# Antibody substitutions against a winged helix-turn-helix protein

The target is a winged helix-turn-helix domain-containing protein from Lachnospiraceae.

Target sequence: MPVHLASQFFTLLYLFQHLSWVLSQSAIYEAVWKEPGDKCGSAVVNVVSQIRRKIGDEYIETVVGSGYRFAG

Starting antibody Fv, numbered sequentially along each chain: VH: EVKLEESGGGLVQPGGSMKLSCVASGITIGLSLMSWVRQSPEKGLEWVAEIKIGLPTAATHYAASVKGRFTISRDDSKSSVYLQMNNLRPEDTGIYYCTTDYLLPPDKRYWGQGTSLTVSS VL: DIVLTQSPASLAVSLGQRATISCRASESIDADYGALLNWFQQRPGQPPKLLIYAASNLGSGVPARFSGSGSGTDFSLNIHPMEEDDTAMYFCQQEYKKTVTFGGGTKLEIK

This is the structural model for those sequences.
Amino acid sequence: MPVHLASQFFTLLYLFQHLSWVLSQSAIYEAVWKEPGDKCGSAVVNVVSQIRRKIGDEYIETVVGSGYRFAG
Amino acid sequence: EVKLEESGGGLVQPGGSMKLSCVASGITIGLSLMSWVRQSPEKGLEWVAEIKIGLPTAATHYAASVKGRFTISRDDSKSSVYLQMNNLRPEDTGIYYCTTDYLLPPDKRYWGQGTSLTVSS
Amino acid sequence: DIVLTQSPASLAVSLGQRATISCRASESIDADYGALLNWFQQRPGQPPKLLIYAASNLGSGVPARFSGSGSGTDFSLNIHPMEEDDTAMYFCQQEYKKTVTFGGGTKLEIK
């Protein structure tokens, strides 16, 4: 499975594996896409939006200016 | 083989009620957002309702045209999704499809064959 | 709700040629979030089938002669080369935020 096709699952998994940690967009991008985080663009924002569409808004918290955290 | 099988459609008078069922086989639905989409010659394809993955509570959303009249629910242990439709109107007439939208892989967009609903006097 | 306007409503294309179908959204559906626009094929008597997801990604088992492109408000589905089995209705779909809407459809036929 190419990473770009599985990015929603791997992003959710990465956030869950680091429960309570705020993970920056670039850190998530590097961990999931396996590329330098400065190439992230809007990729992580888009993937988090897709995850929230499927599981609801209450599980992934946006920490403004910092990144995302699994809030469960 | 993956199969979504809708049932419960038929002829009903305006103001009546009907419950649609969708049973999945060959795949589990627990990690899928599930939706109902209807199709008619007059309006084409129209999204009706969706129910999210339950972790453990599954949020629901509805098209404005059916909100307050329709209720979507899921029973993952039975691989089933339901659409309770109350106070039916002629404009609810169409073929109703059950659809999937998975986290992994994101291209698992299965549709059933549809079940026909006619709301007419 | 976001209105998706497809053009043309009907299109006839010779075998081997290129078919292009446009989908225009009434507001931007993905300026900063990637493309939340999908394309479906519906052959007569069948349910819709996913062709393209997220504007440009091929669905499982979809031939490479199908391609999608676009962003913001303007999206296209391309079929090249056109084959006889491609005679169908084609629909775009957006799933931006909490609402889902479909385009009105384009009937594609062999000329």

All structures and binding changes described here are computed predictions, and none comes from a laboratory measurement.

## The heavy-chain loops and the target's N-terminal end

Is VH I53W predicted to compromise recognition of the target? Yes, recognition is compromised, and the starting design remains the baseline. In CDR-H2, I53 rests against target K54 and I55 and forms a backbone-to-backbone hydrogen bond with K54. Tryptophan may be too bulky for so close an approach, but the mutant cannot be placed reliably on the target.

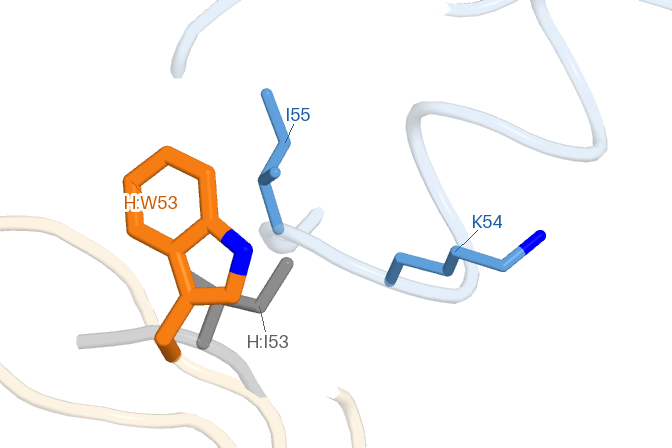
VH I53W laid onto the earlier design's pose beside target K54 and I55, with the old side chain gray, the new one orange and target residues blue. Each close-up shows one of several predicted models, with close polar atoms joined by dashes; the text follows the consensus of the predictions, so the two can differ.

How would VH L104F + VL L36Q change modelled engagement with the target? The pair greatly strengthens it and becomes the baseline. In CDR-H3, F104 keeps leucine's contacts with target M1, A6 and F9 and adds L5, as suits a broad ring on a nonpolar patch. In CDR-L1, Q36 trades contact with target Q50 for a hydrogen bond to S49. VH L103 also reaches target Q8. Either substitution could account for the gain.

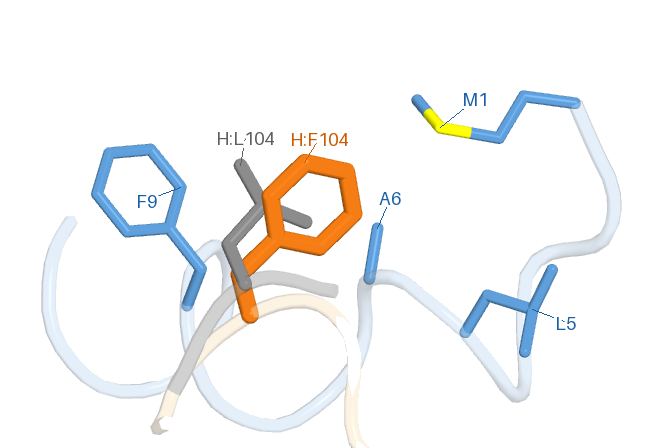
VH L104F with target M1, L5, A6 and F9.

Is predicted binding preserved, improved or reduced following VH P105K? It is reduced, so the baseline stands. P105 only grazes target L5, and lysine finds no lasting partner. Nearby contacts shift: VH F104 leaves target M1 for Q8, VH L103 leaves Q8 for I55, and the VH Y102 backbone bonds to target K54. Proline's rigid ring may help position CDR-H3.

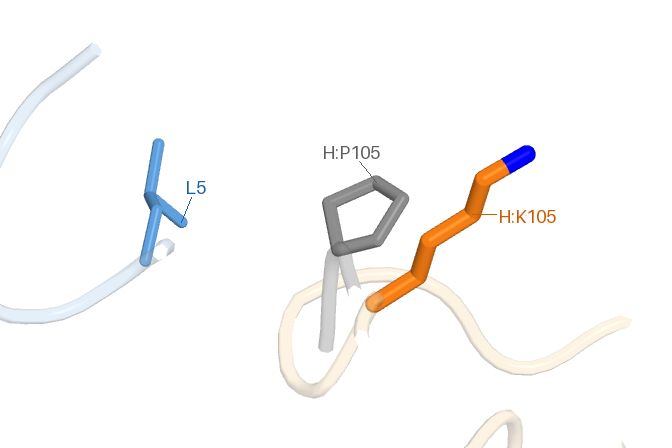
VH P105K with target L5.

Does VH F104M + VL A31Y leave predicted affinity intact? No, affinity drops, and neither substitution is kept. M104 still meets target M1, A6 and F9 but loses L5, so a flexible chain may cover this patch less well than a ring. In CDR-L1, Y31 brushes target S49, where alanine had no stable contact, while VL E95 loses its packing against target R53. The effects of the two substitutions cannot be separated.

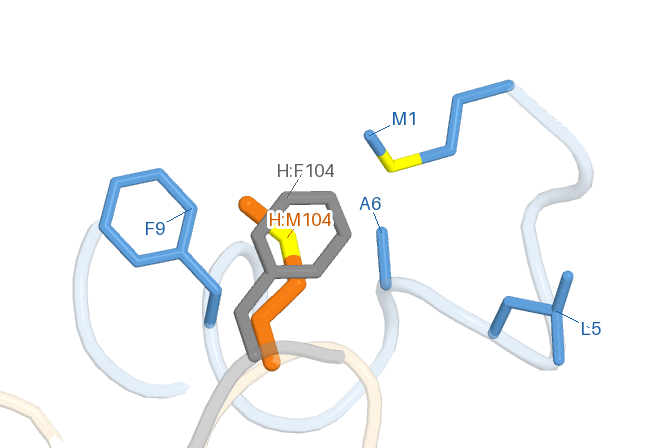
VH F104M with target M1, L5, A6 and F9.

## Around the target helix carrying R53 and K54

Does VH L33V + VL Y33L compromise recognition in the prediction? Yes, severely, and the baseline is unchanged. VH L33 in CDR-H1 lies against target R53 and K54, while VL Y33 in CDR-L1 lightly meets target V45 and N46. The shorter valine may fail to reach its partners, but both side chains shrink at once, and no dependable complex emerges to show which matters.

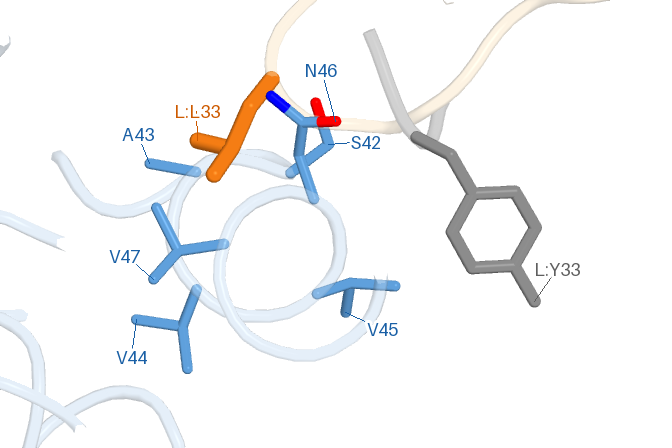
VL Y33L laid onto the earlier design's pose, with target S42, A43, V44, V45, N46 and V47.

How is VH Y102W expected to change engagement? It weakens engagement sharply and is dropped. Y102 in CDR-H3 makes only glancing contact with target K54, so there is little direct interaction to lose. The mutant's position on the target is uncertain, but the larger ring may crowd the loop or its neighbors.

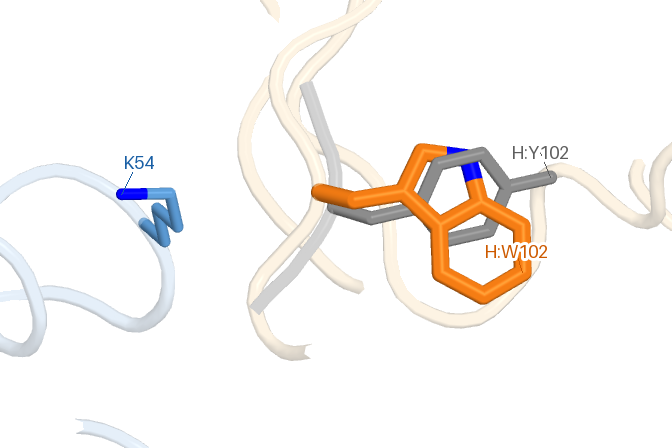
VH Y102W with target K54.

Is modelled binding preserved, improved or reduced with VH D107Q? It is preserved, and the baseline keeps aspartate. D107 in CDR-H3 sits against target L5, which glutamine only skims, while VL Q36 gains a hydrogen bond to the backbone of target N46. The negative charge appears dispensable beside a nonpolar leucine.

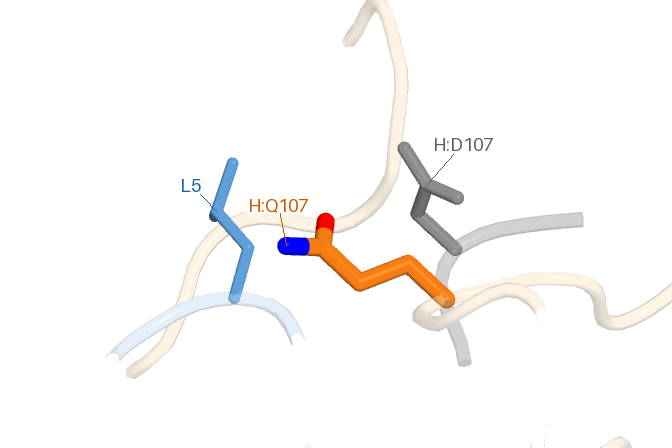
VH D107Q with target L5.

Does VH L103I leave computed affinity intact? No, affinity falls, and leucine stays. L103 in CDR-H3 touches target Q8, I51 and K54, and isoleucine retains I51 and K54 but loses Q8. The two side chains are equally large and similarly hydrophobic, which suggests that shape matters: isoleucine branches closer to the backbone and may fit less well between the target's helices.

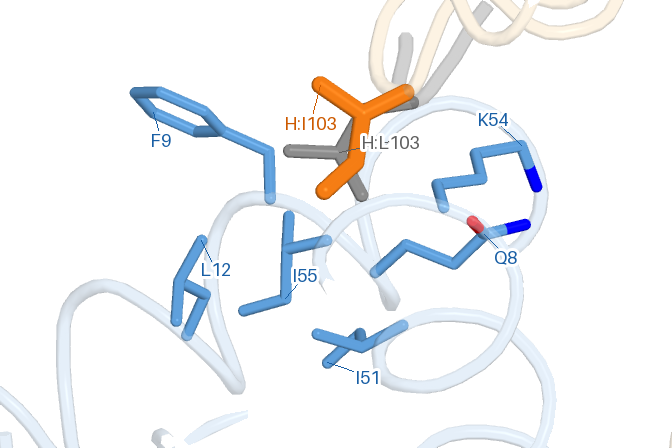
VH L103I with target Q8, F9, L12, I51, K54 and I55.

Is VH Y102S predicted to compromise recognition? No, recognition improves, and this mutant becomes the baseline. Serine keeps tyrosine's faint contact with target K54 and also brushes Q8, while packing is lost between VH K52 and target R53 and between VH L103 and target Q8. These contacts do not explain the gain. Together with the tryptophan result, it suggests that a small side chain relieves crowding.

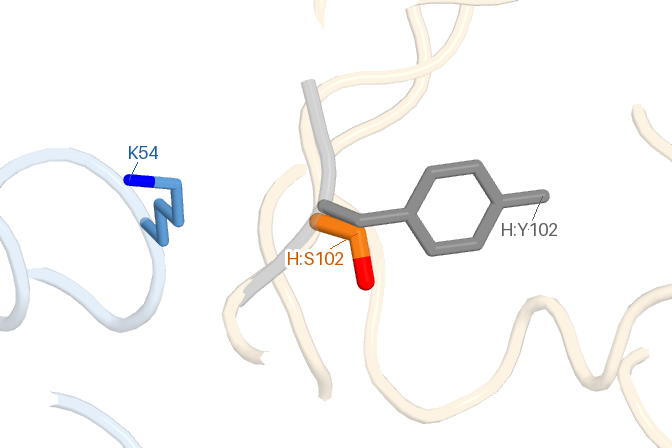
VH Y102S with target K54.

How would VH L31K + VH L33V change predicted engagement? The pair weakens it greatly and is discarded. In CDR-H1, L31 lightly touches target F9, and L33 leans on target R53 and K54. The mutant yields no trustworthy pose. Lysine may be unwelcome near this partly hydrophobic, partly positive surface. L33V is common to this and the earlier large loss, which makes it a suspect, though it is never tried alone.

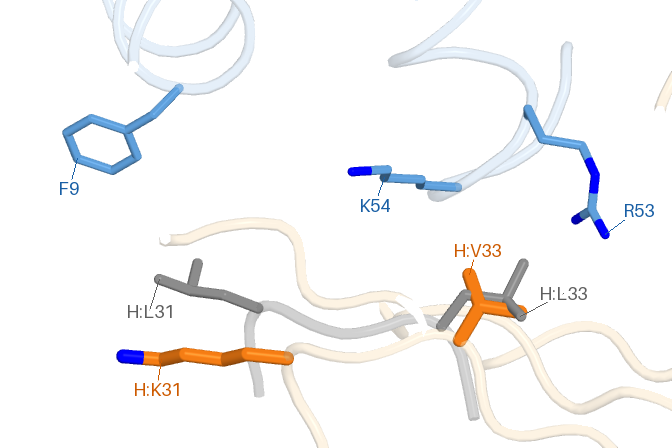
VH L33V and VH L31K with target F9, R53 and K54.

## Backbone contacts and side-chain shape in the VH loops

Is predicted binding preserved, improved or reduced following VH P56R + VH P106A? It is improved, and both substitutions enter the baseline. In CDR-H2, P56 only grazes target Y59, whereas R56 bonds to Y59 through its backbone, lies against target G72 and bonds to that residue's backbone. In CDR-H3, A106 keeps proline's contact with target L5 and adds a backbone-to-backbone hydrogen bond. Elsewhere, the VL G34 backbone gains a bond to target N46, and the VH L55 backbone loses its bond to Y59. Replacing proline frees a backbone NH, which may help at either site.

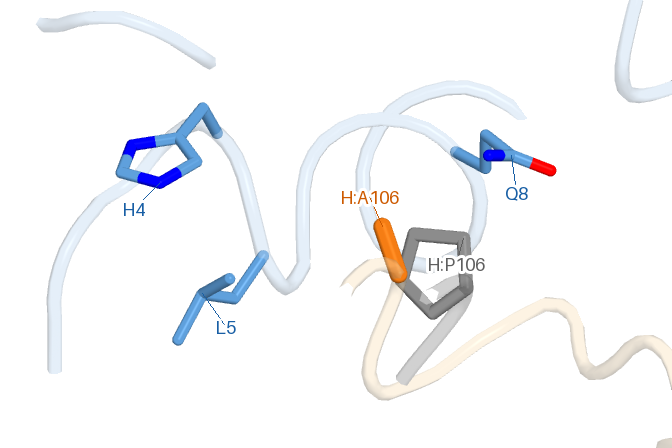
VH P106A with target H4, L5 and Q8.

Does VH L103P leave modelled affinity intact? No, affinity drops steeply, and the baseline holds. L103 now nestles against target F9, I51 and K54. Proline has less reach and constrains the backbone, and the mutant settles into no convincing complex. As with isoleucine, the likely inference is that this site favors leucine's shape.

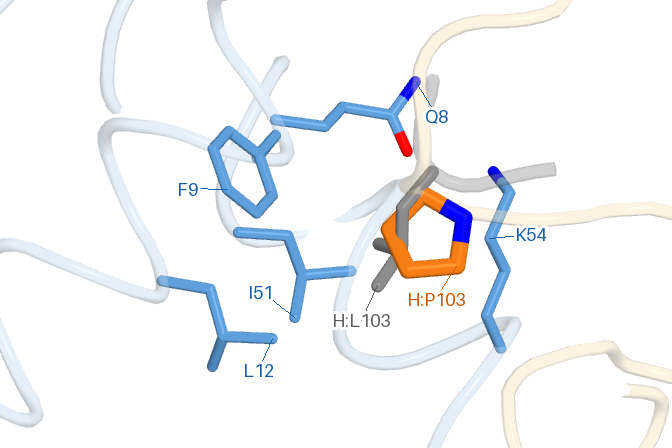
VH L103P with target Q8, F9, L12, I51 and K54.

Is VH I53Y expected to compromise recognition? Yes, heavily, so isoleucine remains. Y53 keeps the backbone bond to target K54 and the contact with I55, but no longer packs against K54. VH K52 shifts its hydrogen bond from the backbone of target R53 to that of R52, and leaves G56. New contacts from VH L55 to target Y59 and from VH L103 to target Q8 do not compensate. Like tryptophan, tyrosine seems too bulky here.

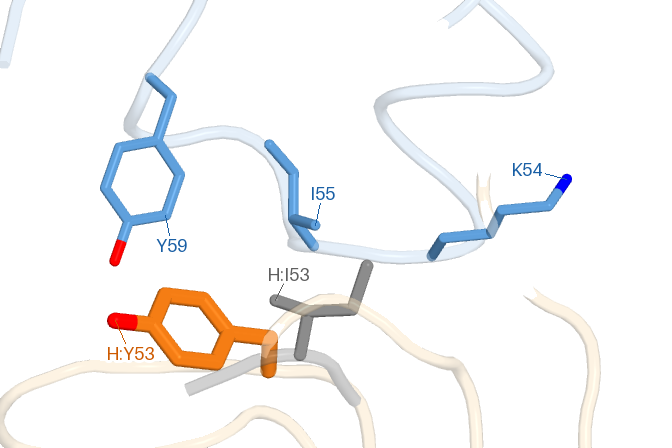
VH I53Y with target K54, I55 and Y59.

How would VH L33Y + VH P105V change computed engagement? Engagement is much weaker, and neither substitution is carried forward. Y33 keeps contact with target K54 and swaps packing against R53 for a hydrogen bond. V105 skims target L5, as proline does, and also M1. Backbone bonds appear from VH L103 to target F9 and from VL K98 to target R53, but VH F104 loses target M1, L5 and A6. That lost nonpolar contact probably outweighs the new bonds, and either substitution could cause it.

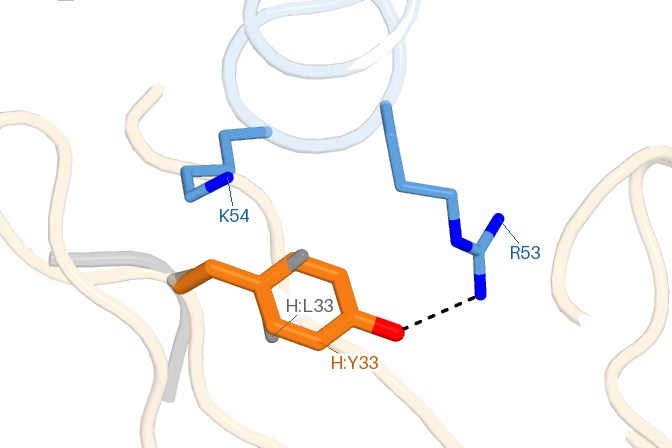
VH L33Y with target R53 and K54.

## The VL loops and the VH contacts at either end

Is predicted binding preserved, improved or reduced with VL L37I? It is preserved, and the baseline stays as it is. Neither side chain at this CDR-L1 position makes lasting contact with the target, so a conservative exchange plausibly has little to disturb.

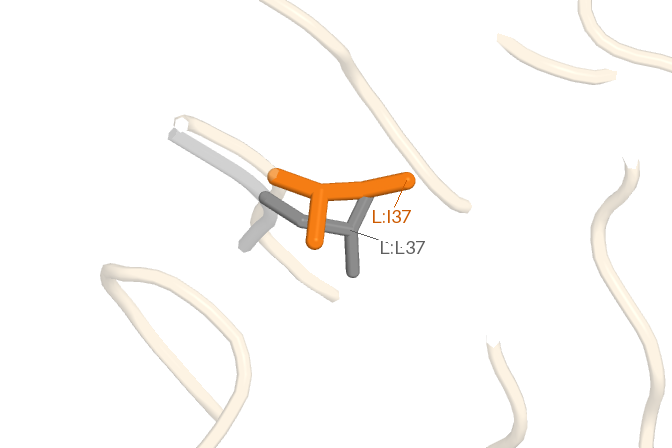
VL L37I, with no target residue close enough to be drawn.

Does VL K97D leave predicted affinity intact? Yes, it is essentially intact, and the baseline keeps lysine. K97 in CDR-L3 just reaches target R53. Aspartate might be expected to attract that arginine, but it forms no stable contact with the target, perhaps because it is too short.

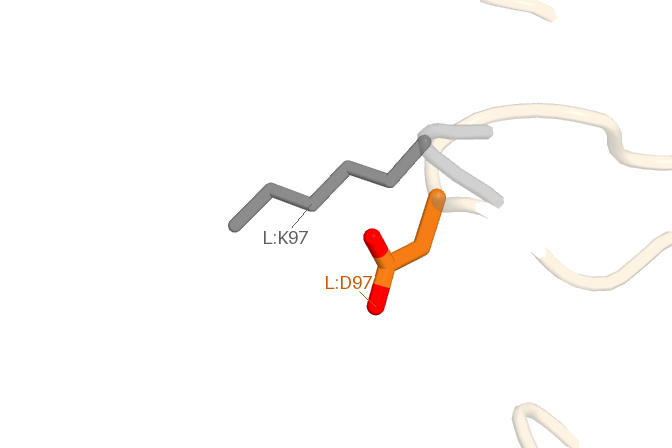
VL K97D, with no target residue near enough to be shown.

Does VH D107N + VL Q36A compromise modelled recognition? No, recognition is about the same, and the pair is not adopted. N107 trades contact with target L5 for light touches on H4 and Q50. By now VL Q36 only brushes target Q50, and alanine loses even that. VL G34 also loses its bond to target N46, and VL E95 its packing against target R53. Both substituted positions appear tolerant in this baseline.

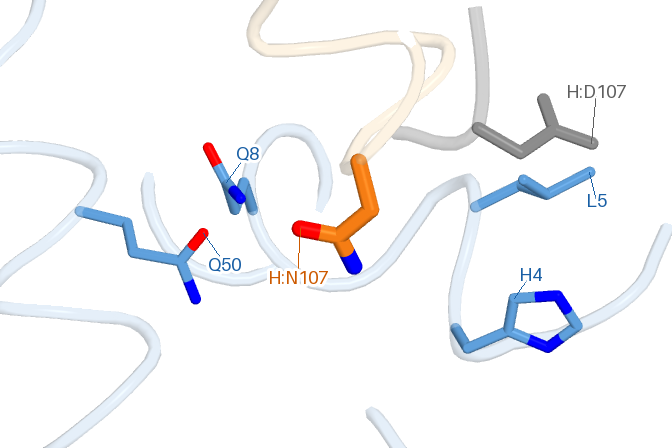
VH D107N with target H4, L5, Q8 and Q50.

How would VH I53R + VH F104I change predicted engagement? The pair weakens it, and the baseline is retained. R53 in VH leaves target K54 and I55 to bond with and lie against Y59. I104 keeps target M1 and A6 but exchanges L5 for F9. New contacts join VH L33, G54 and L55 to target K54, Y59 and E58, respectively, while VH K52, L55 and R56 lose contacts with target G56, I55 and Y59. Either the rearranged CDR-H2 or the missing ring could be responsible.

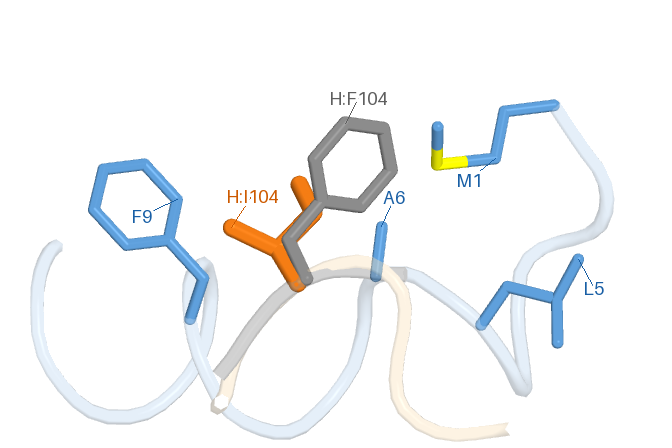
VH F104I with target M1, L5, A6 and F9.

## What this target wants from a binder

The best design carries VH P56R + VH Y102S + VH L104F + VH P106A + VL L36Q. It is predicted to bind far better than the starting design, and its interface is modelled with confidence.

Final sequences: VH: EVKLEESGGGLVQPGGSMKLSCVASGITIGLSLMSWVRQSPEKGLEWVAEIKIGLRTAATHYAASVKGRFTISRDDSKSSVYLQMNNLRPEDTGIYYCTTDSLFPADKRYWGQGTSLTVSS VL: DIVLTQSPASLAVSLGQRATISCRASESIDADYGAQLNWFQQRPGQPPKLLIYAASNLGSGVPARFSGSGSGTDFSLNIHPMEEDDTAMYFCQQEYKKTVTFGGGTKLEIK

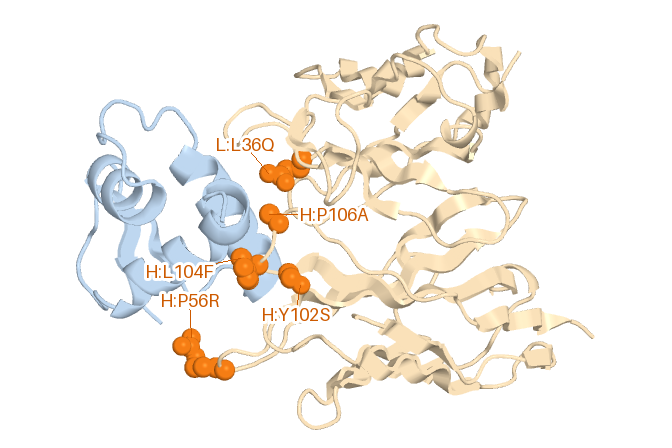
The whole final complex, with the target pale blue, the binder pale orange and side chains that differ from the start as orange spheres.

The predictions favor a binder that surrounds target R53 and K54 with both acidic and nonpolar side chains. VH E50 and VL E95 form salt bridges with R53, and VH D101 forms one with K54, although none of these is tested by substitution. VH K52 bonds to the backbone of target R53. Close packing comes from leucine at VH 33 and VH 103 and isoleucine at VH 53, with the evidence for VH 33 resting only on paired substitutions.

On the target's hydrophobic N-terminal patch, the predictions favor phenylalanine at VH 104, covering M1, L5 and A6, though its contribution is never isolated. The neighboring loop does best with a small serine at VH 102 and proline at VH 105. Arginine at VH 56 and alanine at VH 106 are favored as a pair, adding backbone hydrogen bonds at opposite ends of the target sequence. VL 37, VL 97, VH 107 and, in the final design, VL 36 tolerate the substitutions tried.

The predictions argue against aromatic bulk at VH 53 or VH 102, isoleucine or proline at VH 103, and giving up nonpolar contact with the target's N-terminal patch for extra hydrogen bonds.